The target is a DUF600 family protein from Propionibacteriales.

Target sequence: MKDEAQESLTAVAKALARAASAGWTRAELRITAAGGMTETEVDVQLADGSVDTSAGLDREGRVAAYELRERMYEVGKGSWYNARVVLVPSGEVSVEFDYERPPFDGDADAELLIADQESWPRDAELLPVWHPSRG

Starting nanobody (VHH), numbered sequentially along the chain: QVQLQESGGGLVQAGGSLRLSCAASGSNSNIILMGWYRQAPGKQRELVAAILLDVHSNYANSVKGRFTISRDNAANTVYLQMNSLKPEDTAVYYCNVKRLGSGFRLPDYWGQGTQVTVSS

In silico complex, binder last:
């Protein structure tokens, strides 16, 4: 991972930590992105077993999430469509990058996906079978 | 490639105070947890206090209200302010850092330790 991408990932983790309210036992961030559009969702598990689904990244965190995908771009490979970050108070962190499943749970318009491929191209053989740019 | 330097230990009377410092040098952009463990003779190393991502502090129950952890991000230095010290706090105190890696478990970094001795 390039130094700039590592900095963005750490900034995303910091933003997730800021979103985790008092009493949290687990925080999960999901990022989905294509064509310059980035959406984030945060779930915070609390000590009483409940899940706070109203939490979200602040502006700095949303910027870091966008920058993370951009900084992870590699010529030929492209970048990921979905990412998942899980943080617990002990400092254990889980990070997963998904290059295969459609962004936005498959709800992205073909135009957005084509624009993403034009801006952040993958080699044709690395495009998922569902991708509209796949010949 | 992270080196840790602890300082601030020593001998102090019960009820006294000490401030421990741990400075991280080298490549440290992926450090997500900085904290302190301690080990008394014949006992297992135990968590004392840690600060996660400069946001959340965590303390052992035995030190809550007496110890305070803080971090100077510009200096990449973590501090442990230890007040109302008790003979039971006598131990070697170790700085510990945890890193965020690119999908591989990275080993923690540990300092060499600094002795804290609390006389009654």
């Amino acid at each position: 991972m390039k130094d700039e991408a590592q900095e963005s990932l750490t900034a995303v983790a910091k933003a997730l930590a800021r979103a985790a309210s008092a009493g949290w036992t687990r925080a999960e961030l999901r990022i989905t992105a294509a064509g310059g559009m980035t959406e984030t969702e945060v779930d915070v598990q609390l000590a009483d077993g409940s899940v706070d689904t109203s939490a979200g990244l602040d502006r700095e965190g949303r910027v870091a999430a966008y920058e993370l995908r951009e900084r992870m771009y590699e010529v030929g490979k492209g970048s990921w469509y979905n990412a998942r970050v899980v943080l617990v108070p002990s400092g254990e962190v889980s990070v997963e990058f998904d290059y295969e499943r459609p962004p936005f749970d498959g709800d992205a318009d073909a135009e957005l996906l084509i624009a993403d491929q034009e801006s952040w191209p993958r080699d044709a053989e690395l495009l998922p079978v569902w991708h509209p740019s796949r010949g | 490639q992270v080196q840790l330097q602890e300082s601030g230990g020593g001998l102090v009377q019960a009820g006294g105070s000490l401030r421990l410092s741990c400075a991280a040098s080298g490549s440290n952009s992926n450090i997500i947890l900085m904290g302190w463990y301690r080990q008394a003779p014949g006992k297992q190393r135990e968590l004392v206090a840690a600060i996660l991502l400069d946001v959340h502090s965590n303390y052992a129950n035995s030190v809550k209200g007496r110890f305070t952890i803080s971090r100077d991000n510009a200096a990449n230095t973590v501090y442990l302010q230890m007040n109302s010290l008790k003979p039971e706090d006598t131990a070697v105190y170790y700085c510990n850092v945890k890193r965020l890696g690119s999908g591989f478990r990275l080993p923690d970094y540990w300092g060499q330790g600094t002795q804290v001795t609390v006389s009654s």

Every structure and outcome described here is computed, and none rests on a binding measurement.

## Variant 1: Ile32Val

In CDR1 of the starting design, our first baseline, Ile32 rests against target Val93, a strand residue. Shortening it to valine leaves predicted affinity about the same, and the baseline stands. Val32 only grazes target Gly91 and Val93, so the isoleucine's packing seems to contribute little.

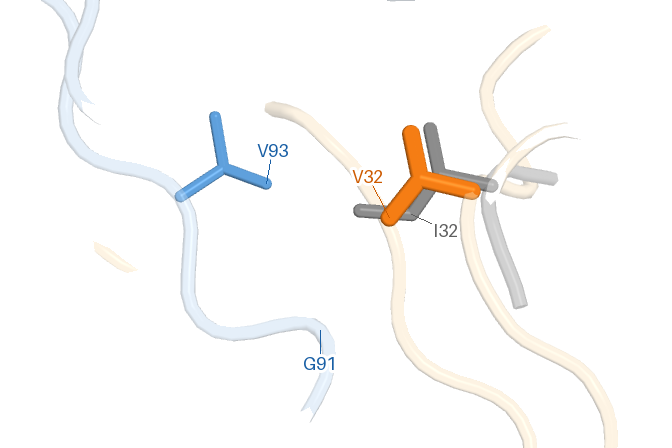
Ile32Val beside target Gly91 and Val93, with the old side chain in gray, the new one in orange and target residues in blue. Here and below, any dashes link polar atoms that lie close in one sampled model; the discussion ignores those that don't recur across predictions.

## Variant 2: Leu33Phe

The next CDR1 residue, Leu33, makes only glancing contact with target Ser90 and Gly91, where a loop runs into a strand. With phenylalanine here the design ranks higher and becomes the baseline. The ring settles against both residues. Glycine has no side chain, so a flat aromatic face can probably cover backbone that leucine hardly reaches.

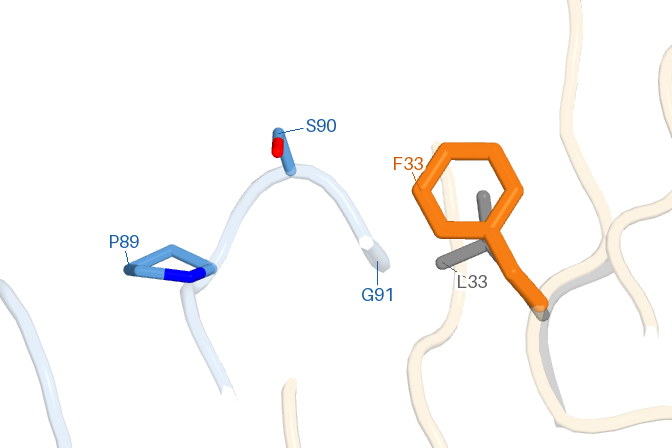
Leu33Phe with target Pro89, Ser90 and Gly91.

## Variant 3: Val55Asp

Val55, in CDR2, lies against Ala17 and Arg18 of a target helix. Aspartate is computed to be highly unfavorable and is dropped. No reliable binding pose emerges. The nearby arginine might look like a salt-bridge partner, but this spot appears to need nonpolar contact with the alanine and the arginine's aliphatic stem.

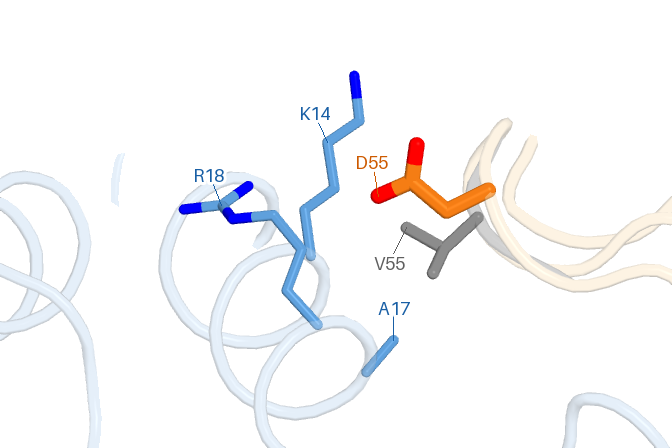
Val55Asp with target Lys14, Ala17 and Arg18.

## Variant 4: Leu100Ile

In CDR3, Leu100 contacts target Leu9 and Val93, while its backbone hydrogen-bonds to target Gln6. Predicted affinity rises with isoleucine, which is carried forward. Ile100 keeps these interactions and also reaches target Val95. Since the two side chains are isomers, the gain likely comes from a better fit to the hydrophobic surface between helix and strand.

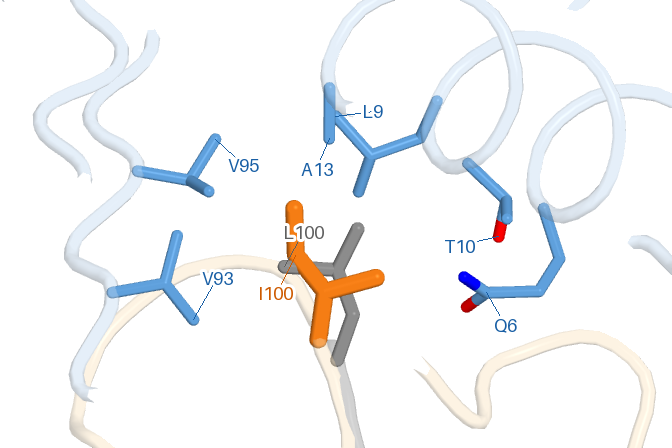
Leu100Ile with target Gln6, Leu9, Thr10, Ala13, Val93 and Val95.

## Variant 5: Ile31Phe

Ile31 of CDR1 just brushes Thr10 on the target helix. The phenylalanine variant is expected to be a much weaker binder, so Ile31 stays. The complex can no longer be modelled with confidence. So faint a contact does not explain this; perhaps the isoleucine supports the shape of CDR1 itself.

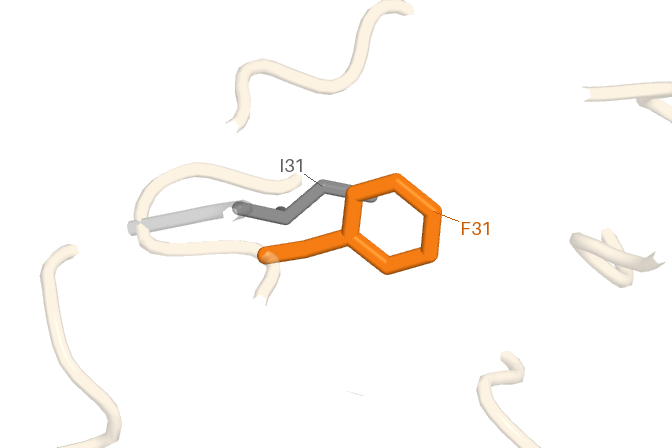
Ile31Phe, with no target residue close enough to be drawn.

## Variant 6: Val55Ile

Here binder Val55, which sits on target Ala17 and Arg18, gains a methylene group. The variant ranks lower and is set aside. Ile55 touches the same residues, so the contacts offer no clear explanation. The space may simply suit the smaller valine.

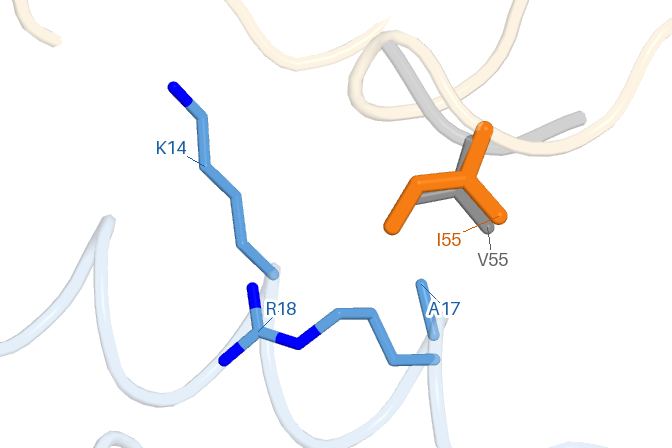
Val55Ile with target Lys14, Ala17 and Arg18.

## Variant 7: His56Asp

His56 of CDR2 hydrogen-bonds to the backbone of target Ala17 and nestles against that residue and target Trp24. On changing it to aspartate, predicted affinity falls sharply, and the baseline is unchanged. The variant has no dependable pose. A carboxylate lacks a ring to lay against tryptophan and cannot donate a hydrogen bond to a backbone carbonyl, as the histidine presumably does.

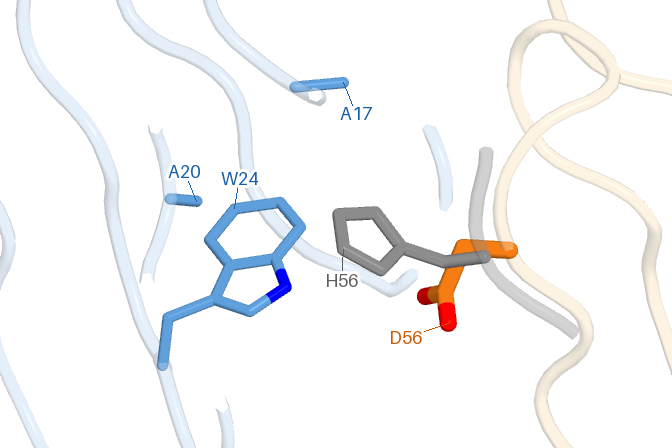
His56Asp with target Ala17, Ala20 and Trp24.

## Variant 8: His56Tyr

Tyrosine now replaces the same binder histidine, with its backbone bond to target Ala17 and its contact with target Trp24. This is expected to hurt badly, and His56 is retained. Again the placement on the target is uncertain. Aromatic character alone is evidently insufficient: tyrosine is longer and probably cannot put its donor where the imidazole does.

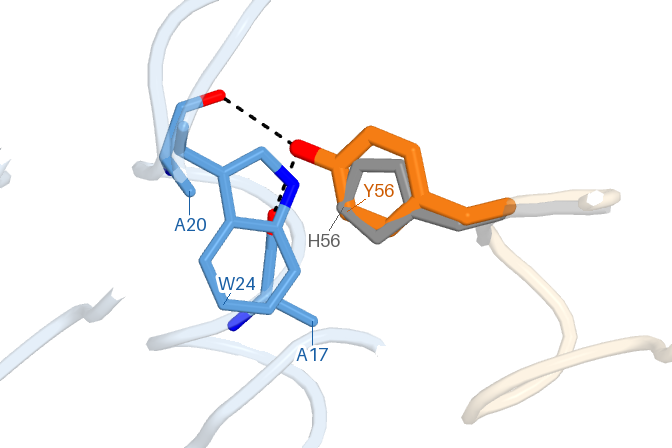
His56Tyr with target Ala17, Ala20 and Trp24.

## Variant 9: Val55Trp and His56Tyr

These mutations replace the CDR2 pair that covers target Ala17, Arg18 and Trp24. The variant ranks far lower, and neither is kept. It yields no convincing pose. Tyr56 alone already had that effect, so we learn only that Trp55 does not rescue it.

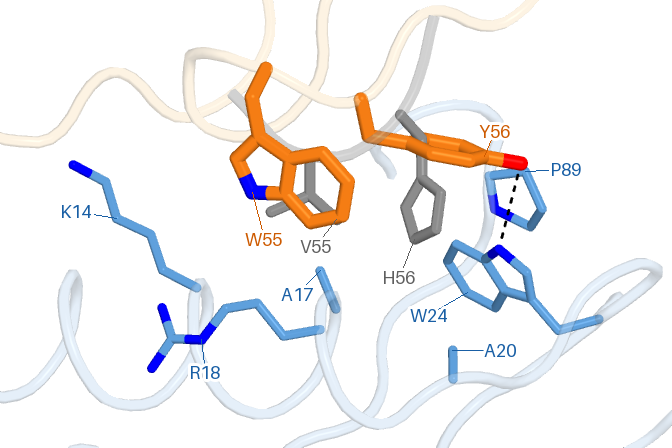
Val55Trp and His56Tyr with target Lys14, Ala17, Arg18, Ala20, Trp24 and Pro89.

## Variant 10: Phe33Tyr

This adds a hydroxyl to the binder ring that covers target Ser90 and Gly91. The computed effect is essentially neutral, and Phe33 remains in the baseline. Tyr33 holds the same contacts, and binder Lys98 now meets target Ser90. The ring seems to be what matters, with the hydroxyl merely tolerated.

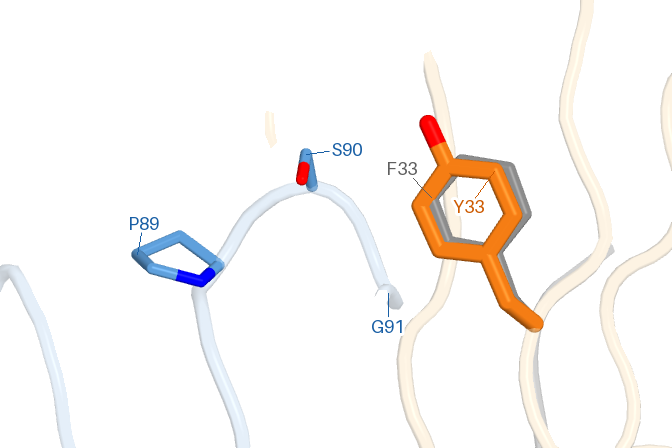
Phe33Tyr with target Pro89, Ser90 and Gly91.

## Variant 11: Leu52Met and Val55Arg

In CDR2, Leu52 sits against target Trp24, Leu87 and Pro89, and Val55 against target Ala17 and Arg18. Methionine and arginine together are computed to be strongly unfavorable, and both are discarded. No trustworthy pose is found. Arg55 would bring positive charge near target Lys14 and Arg18, and flexible Met52 might fit less snugly, but their effects cannot be separated.

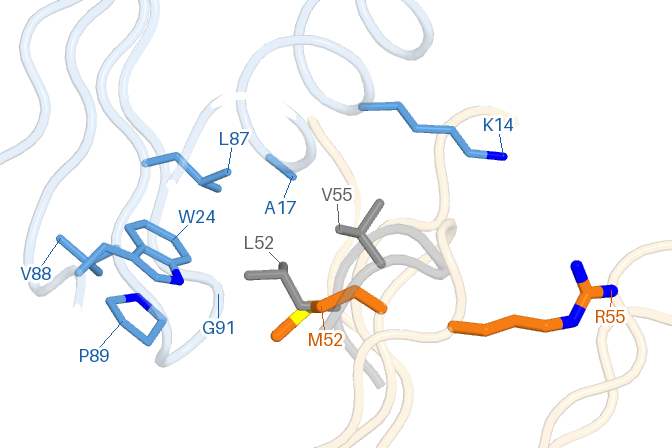
Leu52Met and Val55Arg, laid onto the earlier design's pose, with target Lys14, Ala17, Trp24, Leu87, Val88, Pro89 and Gly91.

## Variant 12: Asp54Leu

Asp54 of CDR2 forms a salt bridge with target Lys14. With leucine in its place, the design is expected to be a far weaker binder, so the aspartate stays. The binding mode becomes uncertain. Leucine cannot pair with the lysine's charge, and the aspartate may also help shape the CDR2 turn.

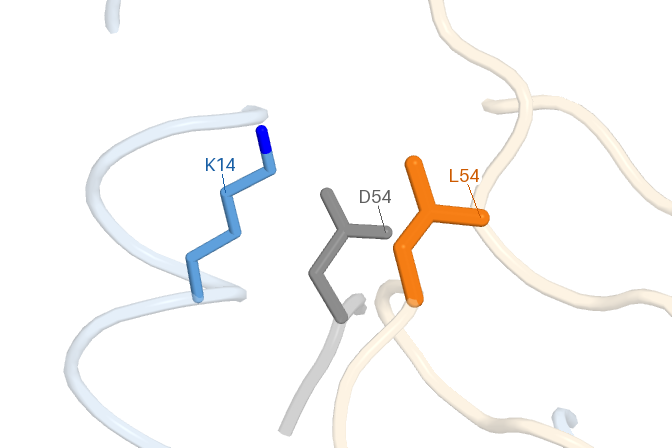
Asp54Leu with target Lys14.

## Variant 13: Phe33Leu and Leu53Gln

Binder Phe33, on target Ser90 and Gly91, reverts to leucine, while glutamine replaces CDR2's Leu53, which contacts target Ala13, Lys14, Ala17 and Leu87. Predicted affinity falls steeply, and the baseline holds. The variant lacks a well-defined pose. Leucine at 33 already ranked below phenylalanine, though it did allow a pose. A polar amide in the largely nonpolar site at 53 plausibly adds to the cost, but it is not tested alone.

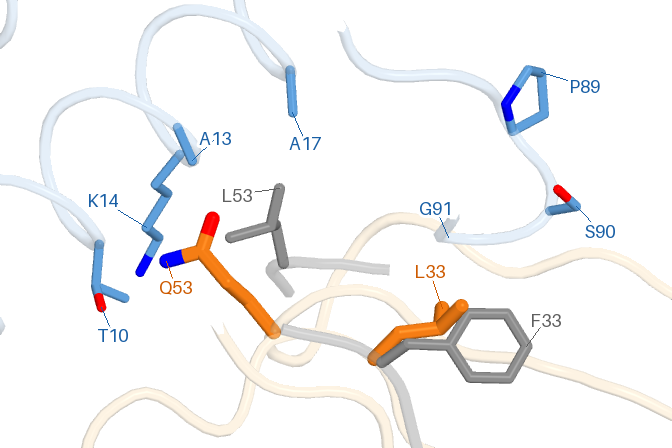
Phe33Leu and Leu53Gln, laid onto the earlier design's pose, with target Thr10, Ala13, Lys14, Ala17, Pro89, Ser90 and Gly91.

## Variant 14: Leu106Met

Leu106 in CDR3 has no persistent contact with the target. Methionine is expected to help, and this variant becomes the baseline. Met106 reaches target Val93, probably thanks to its longer, flexible chain. The surroundings shift too: binder Asn30 gains contact with target Glu7 and Thr10, hydrogen-bonding to the latter, while binder Ile100 loses its backbone bond to Gln6 and its packing with Val93 and Val95. The benefit may reflect this whole rearrangement.

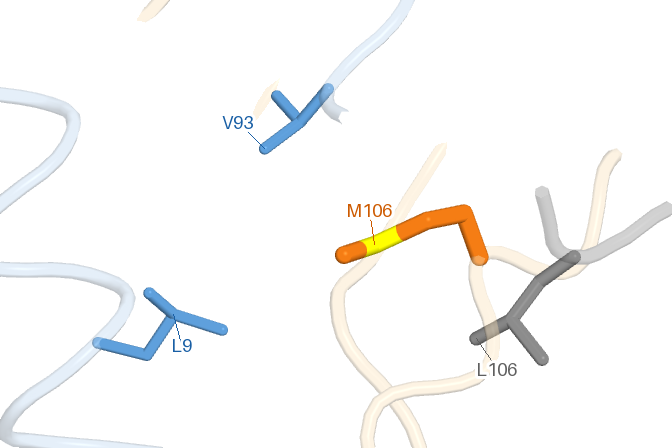
Leu106Met with target Leu9 and Val93.

## Variant 15: Ile32Thr and Pro107Leu

Binder Ile32 leans on target Val93, whereas Pro107 in CDR3 makes no lasting target contact. With threonine and leucine, respectively, the design ranks higher, and both are carried forward.

Thr32 lies against target Gly91 and hydrogen-bonds to its backbone, while Leu107 still has no steady partner on the target. Binder Lys98 and Met106 pick up target Glu92, and Ile100 regains Val93. Binder Asn30 lets go of Glu7, and Leu53 of Ala17. The new hydrogen bond is an attractive explanation, but removing a proline could also relax CDR3, so neither mutation can take the credit alone.

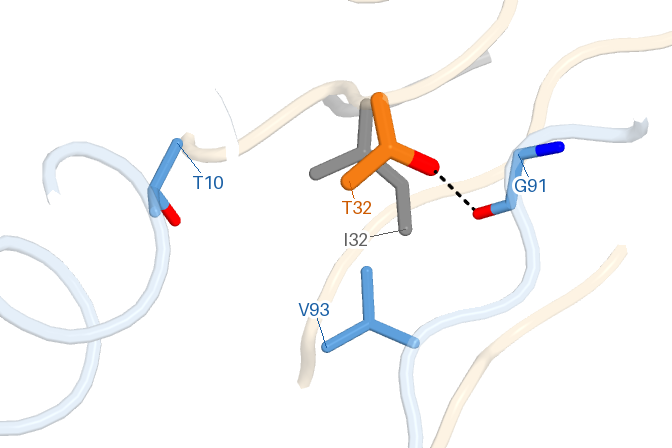
Ile32Thr with target Thr10, Gly91 and Val93.

## Variant 16: Leu53Ile

Binder Leu53 now contacts target Ala13, Lys14 and Leu87. Isoleucine is computed to be unfavorable and is not adopted. Its partners are unchanged, so the contacts leave the loss unexplained. Branching closer to the backbone may fit this site less well.

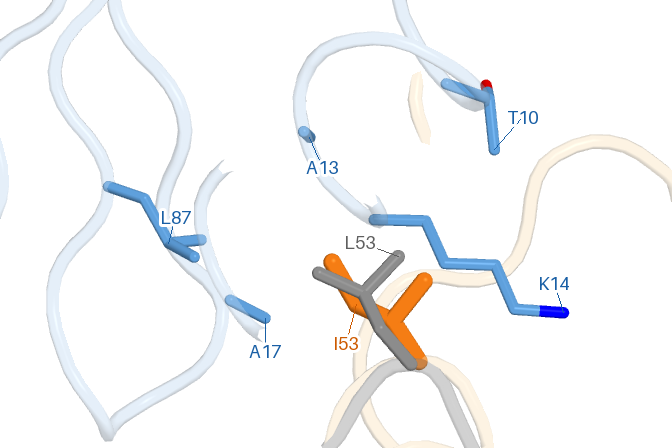
Leu53Ile with target Thr10, Ala13, Lys14, Ala17 and Leu87.

## Variant 17: Leu53Glu

Glutamate takes the place of the same binder leucine, which spans target Ala13, Lys14 and Leu87. The result ranks much lower, leaving Leu53 in the baseline. Glu53 contacts target Lys14 and forms a salt bridge with Arg18, but abandons Ala13 and Leu87. Binder Val55 also loses its hold on Lys14, Ala17 and Arg18. The ion pair apparently cannot repay so much lost packing.

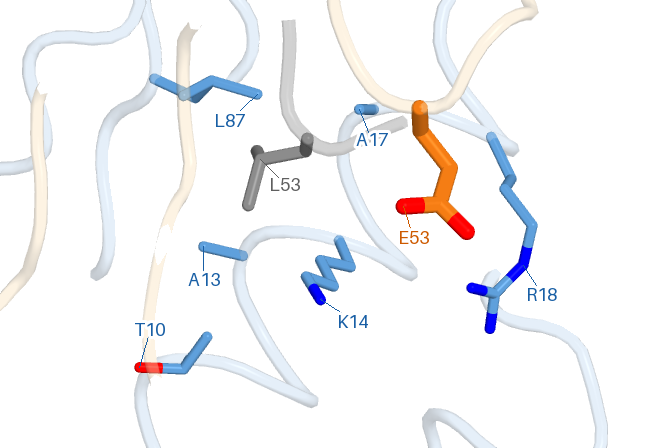
Leu53Glu with target Thr10, Ala13, Lys14, Ala17, Arg18 and Leu87.

## Variant 18: Phe33Pro

Proline replaces the binder phenylalanine lying over target Ser90 and Gly91. Predicted affinity falls a long way, and Phe33 is kept. Pro33 touches only Gly91. Binder Thr32, Asn58 and Lys98 gain contacts with target Lys14, Pro89 and Ser90, respectively, but binder Asn30 loses Gln6 and Thr10, hydrogen bond included. Proline probably distorts CDR1 as well as removing the aromatic face.

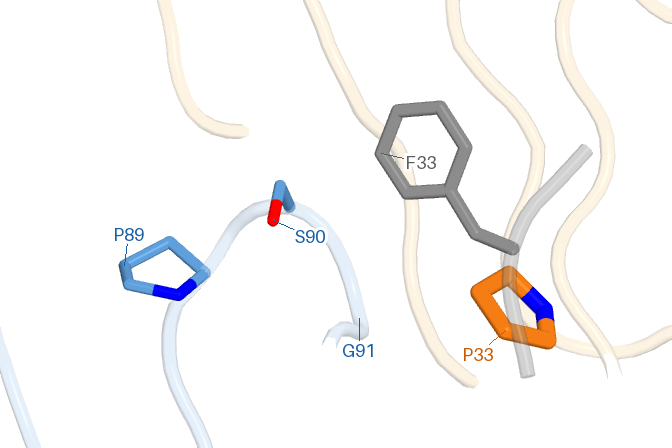
Phe33Pro with target Pro89, Ser90 and Gly91.

## The final design and what the target wants

The best design is variant 15, carrying Ile32Thr, Leu33Phe, Leu100Ile, Leu106Met and Pro107Leu. It ranks far higher than the start, and its interface is predicted with confidence.

Final sequence: QVQLQESGGGLVQAGGSLRLSCAASGSNSNITFMGWYRQAPGKQRELVAAILLDVHSNYANSVKGRFTISRDNAANTVYLQMNSLKPEDTAVYYCNVKRIGSGFRMLDYWGQGTQVTVSS

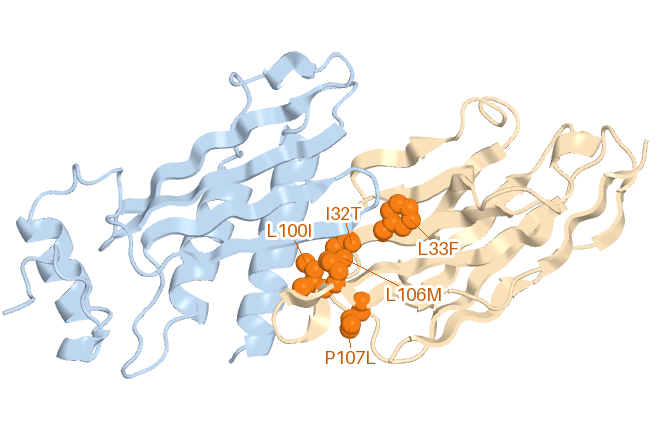
The final complex, with the target in pale blue, the binder in pale orange and the side chains that differ from the start as orange spheres.

The predictions favor closely fitted, mostly nonpolar side chains across the target's helix and neighboring strands. In CDR2, that means Leu52 against target Trp24 and Leu87, Leu53 against Ala13, Lys14 and Leu87, and a small Val55 against Lys14, Ala17 and Arg18. Binder His56 supplies both ring packing and a hydrogen bond to the target backbone. Aspartate is preferred to leucine at binder position 54, although its salt bridge is not among the final contacts.

In CDR1, the predictions favor phenylalanine or tyrosine at 33, over target Ser90 and Gly91. Polar contacts flank the interface: binder Asn30 bonds to target Thr10, Thr32 (introduced together with Leu107) to the backbone of Gly91, and CDR3's Lys98 to the backbone of Ser90.

Elsewhere in CDR3, the favored residues are hydrophobic, with Ile100 on target Leu9, Thr10 and Val93, and Met106 on Glu92 and Val93. Binder Phe104, never mutated, ends up against target Ala5, Gln6, Leu9, Met72, Val95 and Phe97.

The predictions argue against acidic residues at binder positions 53, 55 and 56, despite the target's nearby lysine and arginine. They also disfavor phenylalanine at 31, proline at 33, tyrosine at 56, and even the conservative change to isoleucine at 53 or 55.